Client: The target is RNA polymerase subunit sigma-70 from Bacteroidota.

Target sequence: MTDPVSHKNNYGEEQSLELLFVDIFKKHEYRLHTLVLKLTRSNQYARDIIQEVFLKLWEHRFQLHTIQNMEAWLYRLTENKVIDFLRKAAADNRLKEAIWKSQPGGLNDTEDNVVAREYNQIIQKAVDQLPPQRKLIYYLNREKGLNYQEIADHLAISKHTVKNQLSTALQSIRLYLLKSARLFFLLF

Starting minibinder: GLSKEEIRGDIRFLKGVYERLSAFATMVAVAIQFYEEHAGDDADDGDEDKKKQNEENVQELKNKLEAFKVRMQAFKNAIDEDEAELRAL

Computed backbone of the complex, before any changes:
Amino acid sequence: MTDPVSHKNNYGEEQSLELLFVDIFKKHEYRLHTLVLKLTRSNQYARDIIQEVFLKLWEHRFQLHTIQNMEAWLYRLTENKVIDFLRKAAADNRLKEAIWKSQPGGLNDTEDNVVAREYNQIIQKAVDQLPPQRKLIYYLNREKGLNYQEIADHLAISKHTVKNQLSTALQSIRLYLLKSARLFFLLF
Amino acid sequence: GLSKEEIRGDIRFLKGVYERLSAFATMVAVAIQFYEEHAGDDADDGDEDKKKQNEENVQELKNKLEAFKVRMQAFKNAIDEDEAELRAL
């Protein structure tokens, strides 16, 4: 039972998966390509992205039967590949200029209420990168409102040390945010 | 043309990308806000080179944010067009 049938079961399963993959490809490829073309403005890059999406789908072929919503799954893969493309495009000056220059509408502001909600979370991530004493001094000054002398007394260190630690903390946070923003700009 | 389900899929995709772009723009805006809120501390340090570099970094961030906003509007316009098409079906 297990000897020849086991090997042929694996062979038959691969043929069934190939047919399922081809069906999914035919059903979705054209529309995904058209959508990606809107975002990349390049037939060549749209084809490359879609090829990568369907290569990824093929690599997961043994799980195809378990996917309850294939369209959602494919759109998530495609979204990730488009973001990866935009990252590479941001690093290429010629491609960056083509993508960014082709704006159909006017300017739009980032909403101030979104910035206010996210500000503390984003700053906290930068603060988390600080060494423990520097983080504590930043917290005491910016969150608890202690002045330099009060922090010096609390920590039993000189006011000069507090000032230097706080100045270094602020600059470290600034540089972390700048590095993060430069990385995001390279993506877009 | 496209079916209602296909248009809904396109809207979902465009919104996903737009939300990622919006998160990136928010990061830049937060960075600008932090630099500006603490600009007074630079004057207290007396380090003119650091103060000038921080001012240049803020201007870089502002320039990037403006260029980025134009791209986001194109995605929003595409979403609005697809939503209008869906309502017409």

Consultant: Every structure and effect on binding described here comes from computational prediction, not from laboratory measurement.

Client: Is the binder's D45→G + F75→W variant expected to keep, gain or lose binding?

Consultant: It is likely to lose a great deal. In the starting binder, loop residue D45 hydrogen-bonds to target S167, and F75 in helix 2 rests against target L39. The candidate cannot be placed reliably on the target, so neither substitution can be singled out.

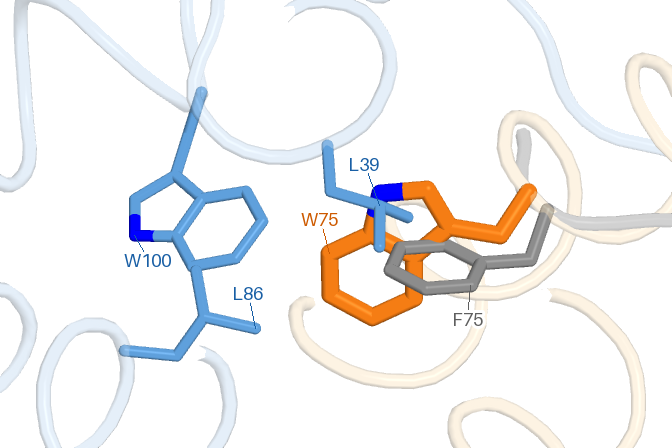
F75→W, with the old side chain gray, the new one orange, and target L39, L86 and W100 blue. Only one of the repeated predictions is pictured each time, with dashes for its possible hydrogen bonds; the text follows the consensus of the predictions, so the two can differ.

Client: How would you characterise the impact of L61→F, in helix 2, on the bound state?

Consultant: Its predicted stability is essentially unaltered. The ring keeps leucine's contact with target L178 and also reaches target A181, without evident benefit. The starting design remains the incumbent.

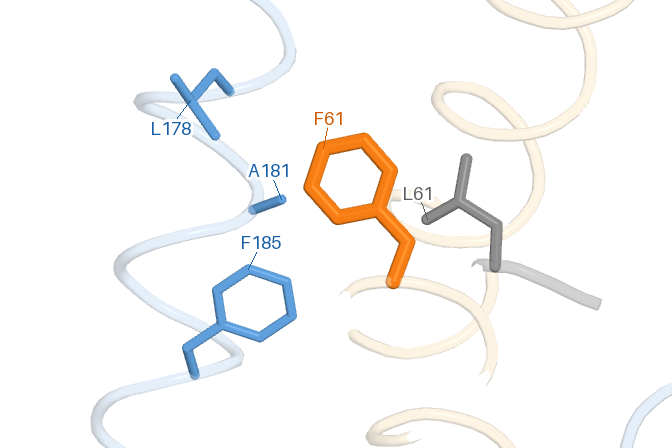
L61→F beside target L178, A181 and F185.

Client: Will N54→Q, in helix 2, let the binder engage the target more strongly?

Consultant: No, far less strongly in the prediction. Asparagine hydrogen-bonds to target Q171, whereas glutamine finds no lasting partner, and binder Y35, D45 and K50 lose hydrogen bonds too. The extra methylene may push the amide out of a closely spaced polar network.

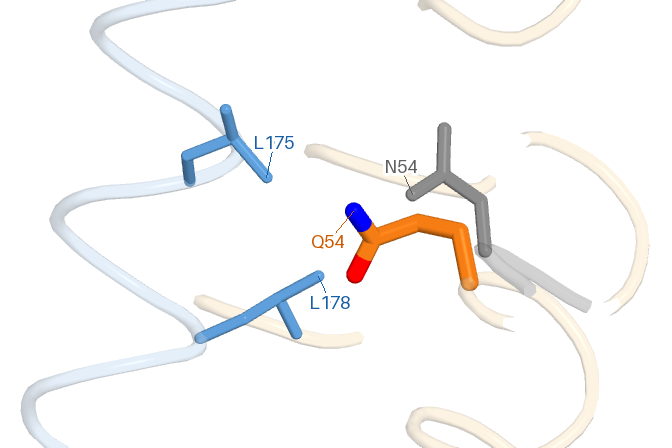
N54→Q near target L175 and L178, with the old binder overlaid on the new pose.

Client: If V28→T were made in helix 1, would binding suffer?

Consultant: No, predicted binding improves, and this candidate becomes the incumbent. Both side chains only graze target A181. Elsewhere, binder A43 gains a backbone hydrogen bond to target Y148 and contact with target L166. Those also appear with L61→F, however, so the contacts do not clearly explain the gain.

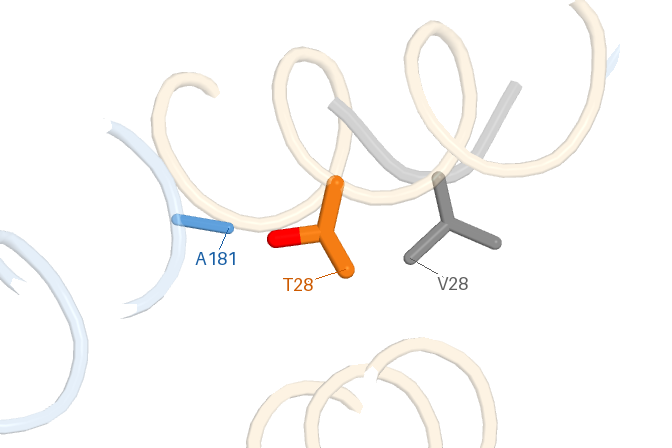
V28→T beside target A181.

Client: With T28 carried forward, should Y18→L in helix 1 keep, gain or lose binding?

Consultant: It is likely to keep it. Tyrosine lies against target L107 and leucine has no consistent contact, so that interaction appears dispensable. The incumbent stays.

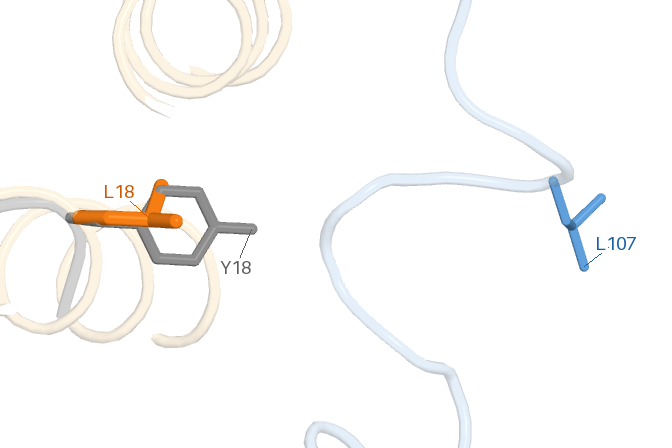
Y18→L with target L107.

Client: What does H38→F + E85→D do to the bound state?

Consultant: The modelled complex is about as stable, so neither is adopted. In helix 1, phenylalanine preserves histidine's contact with target L170 and the backbone hydrogen bond to target R174, adding contact with target R142. In helix 2, the shorter acid still forms a salt bridge with target K38.

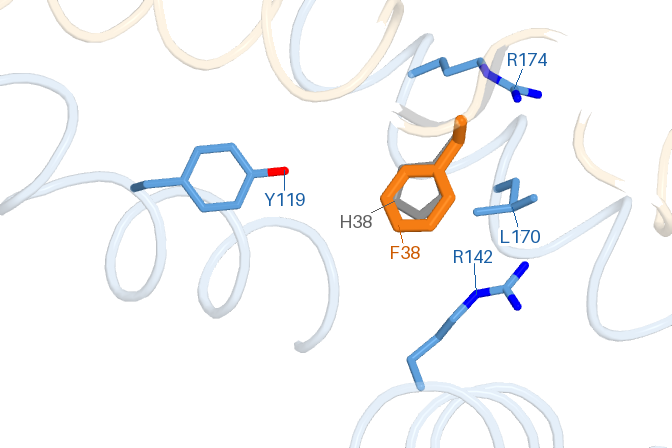
H38→F among target Y119, R142, L170 and R174.

Client: Will A43→Q, in the loop, give a stronger hold?

Consultant: No, the expected hold is about the same, and alanine stays. Glutamine gives up alanine's contacts with target Y148, L166 and S167. Binder D42 takes over the salt bridge to target R174 from binder D44, suggesting that the loop compensates by rearranging.

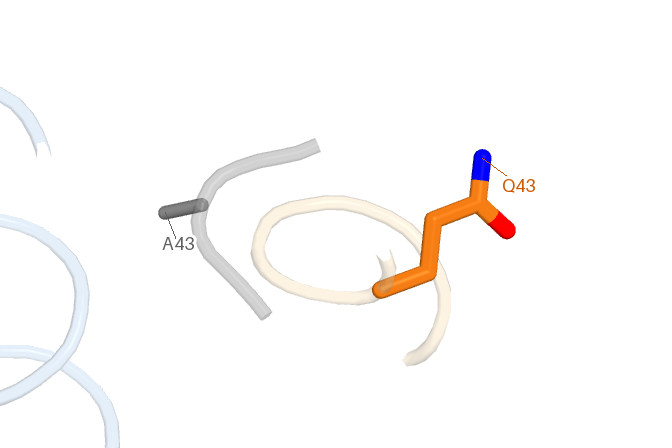
A43→Q, with the old binder overlaid on the new pose.

Client: Would binding suffer with K50→N + Q73→K, both in helix 2?

Consultant: No, it is predicted to hold steady, leaving the incumbent in place. Asparagine at 50 loses the hydrogen bond to target S167 and only brushes target Q171. Lysine at 73 loses target Q103 but, like glutamine, lies along target I99, W100 and L107, probably using its methylene chain.

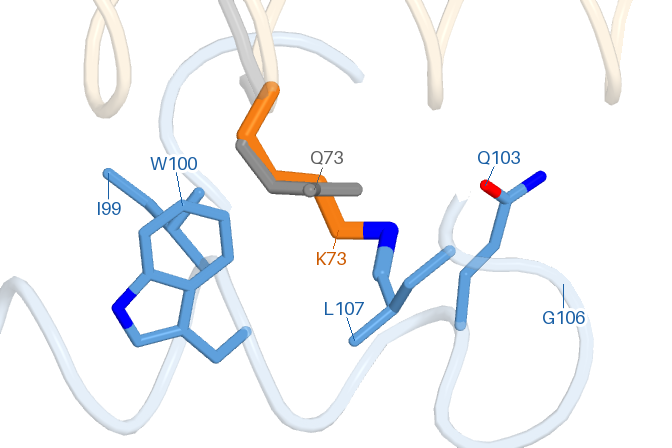
Q73→K with target I99, W100, Q103, G106 and L107.

Client: Is the Q73→A variant expected to keep, gain or lose binding?

Consultant: It is likely to lose binding heavily. Alanine maintains none of glutamine's contacts with target I99, W100, Q103 and L107, and binder A74 also parts from target I99. Taken with the lysine candidate, this suggests that the position needs reach more than an amide.

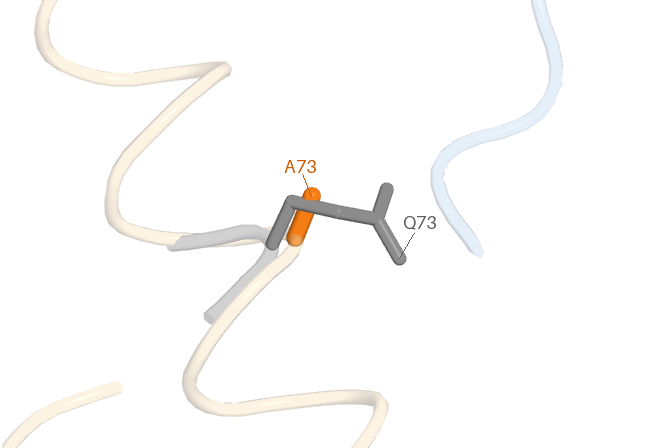
Q73→A, with the old binder superimposed on the new pose.

Client: How does F13→Y + M72→I affect the bound state?

Consultant: Its computed stability hardly moves, so the incumbent stands. In helix 1, tyrosine retains the ring's contacts with target L35, Y75 and E79 and adds a hydrogen bond to that glutamate. In helix 2, isoleucine meets target L107 as methionine does. Contacts lost at binder D10, V17 and A74 may offset the new bond.

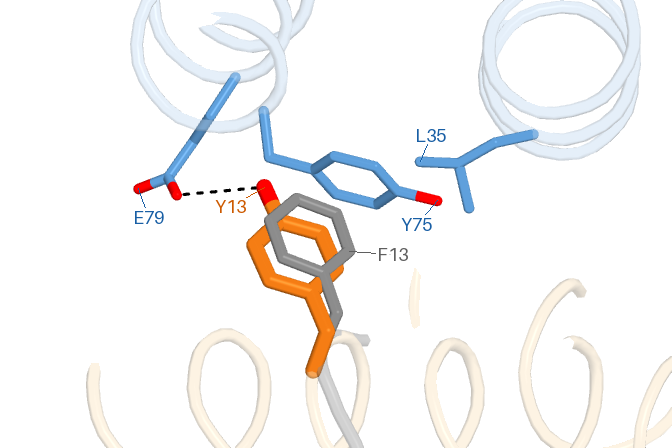
F13→Y against target L35, Y75 and E79.

Client: Will Q33→M + R71→Q make the binder engage more strongly?

Consultant: No, much less strongly as modelled, and the binder sits differently. Position 33 in helix 1 moves from target Y119 to target R142 and L170. In helix 2, glutamine at 71 removes a positive charge near target R87 and hydrogen-bonds to the backbone of target L86. That looks locally favourable, but with paired substitutions and a shifted pose, the cause is uncertain.

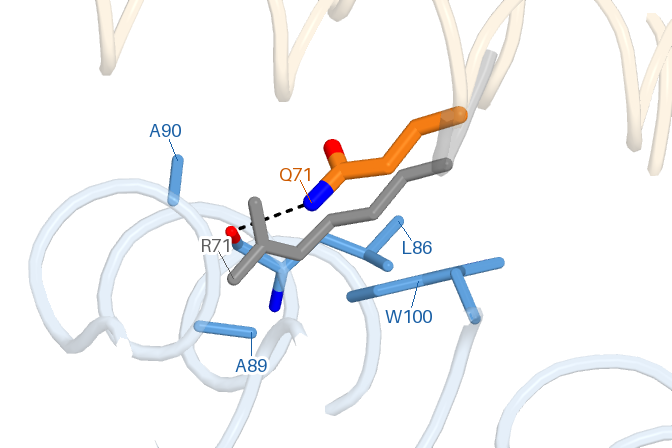
R71→Q with target L86, A89, A90 and W100, the old binder overlaid on the new pose.

Client: If L14→F were made in helix 1, would binding suffer?

Consultant: No, it is expected to stay level. Either side chain nestles against target L35 and L39, so this hydrophobic patch seems to accept a ring without rewarding it. Leucine is retained.

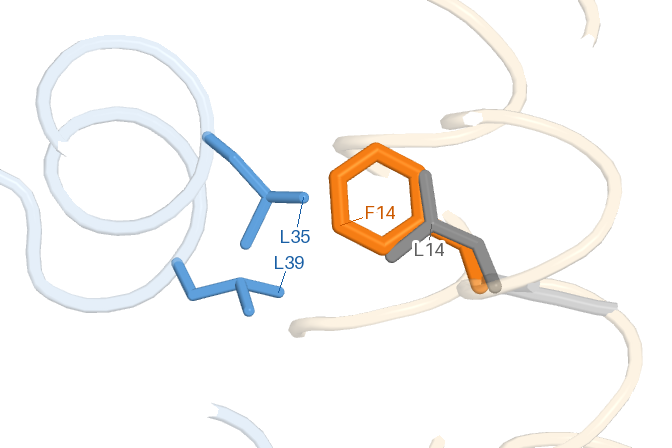
L14→F against target L35 and L39.

Client: Should N57→W, in helix 2, keep, gain or lose binding?

Consultant: It is likely to keep it. Asparagine touches target L178, and tryptophan extends to target L175 as well, but the broader contact does not displace the incumbent.

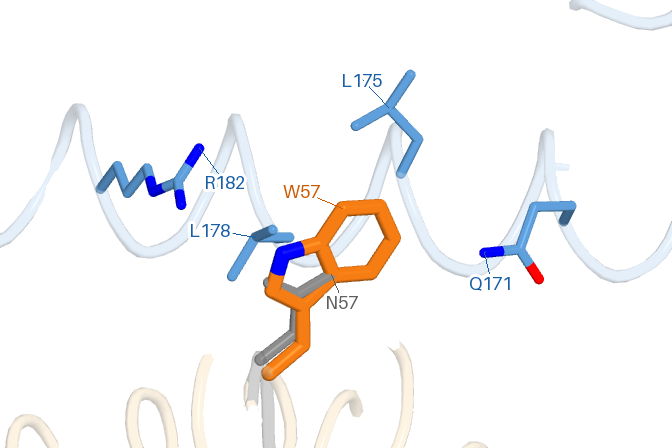
N57→W near target Q171, L175, L178 and R182.

Client: How would you characterise the impact of F24→G + A67→V?

Consultant: The predicted bound state is greatly stabilised, making this candidate the incumbent. In helix 1, phenylalanine contacts target F184 and F188, while glycine merely skims the former. In helix 2, valine keeps alanine's contact with target F185 and adds target R87 and A90. Binder L21, A23 and M27 gain contacts with target I83, F184 and A181, respectively. Removing the ring may let helix 1 settle closer while valine fills a gap, but neither substitution can be credited alone.

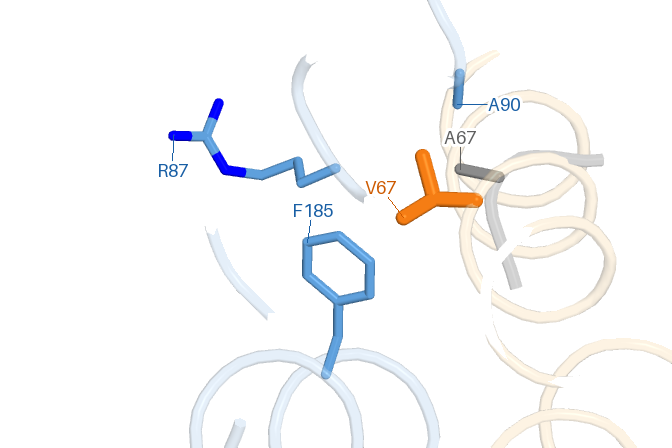
A67→V among target R87, A90 and F185.

Client: On that background, will Q33→I + E60→Y strengthen engagement?

Consultant: No, predicted engagement is weaker. Position 33 in helix 1 exchanges target Y119 for target L170. In helix 2, tyrosine forfeits glutamate's salt bridge to target R182 and finds no stable replacement. Either loss could contribute.

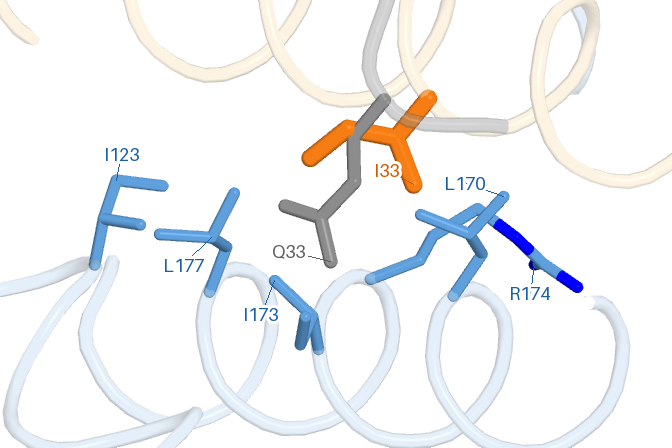
Q33→I with target I123, L170, I173, R174 and L177, the old binder overlaid on the new pose.

Client: Which candidate ranks highest overall?

Consultant: The one carrying F24→G + V28→T + A67→V, which is predicted to bind far better than the start, with a confidently modelled interface.

Its sequence: GLSKEEIRGDIRFLKGVYERLSAGATMTAVAIQFYEEHAGDDADDGDEDKKKQNEENVQELKNKLEVFKVRMQAFKNAIDEDEAELRAL

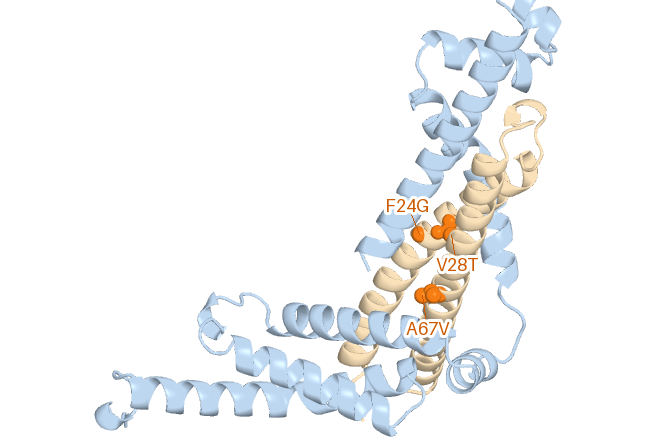
The whole complex, with the target pale blue, the binder pale orange, and side chains differing from the start as orange spheres.

Client: What does this target want from a binder?

Consultant: The predictions favour broad hydrophobic contact along both helices. Binder F13 and L14 cover target L35, while binder M27, V30 and F34 span target I122, I123 and L177. Binder V67 and F68 meet target F185, and binder F75 sits against target L39 and L86.

They also favour specific polar partners: asparagine at binder position 54 for target Q171 and, less certainly, binder Q33 for target Y119 and binder E60 for target R182. Binder position 73 appears to need a long side chain to reach target I99 and W100. Threonine at binder position 28 is preferred, as is glycine at 24 together with valine at 67.

In the binder, the predictions argue against lengthening N54, truncating Q73 or combining D45→G with F75→W. Hydrophobic replacements for Q33 deserve caution, although each comes with another substitution. Larger aromatic side chains at 14, 57 and 61 are tolerated but bring no predicted gain.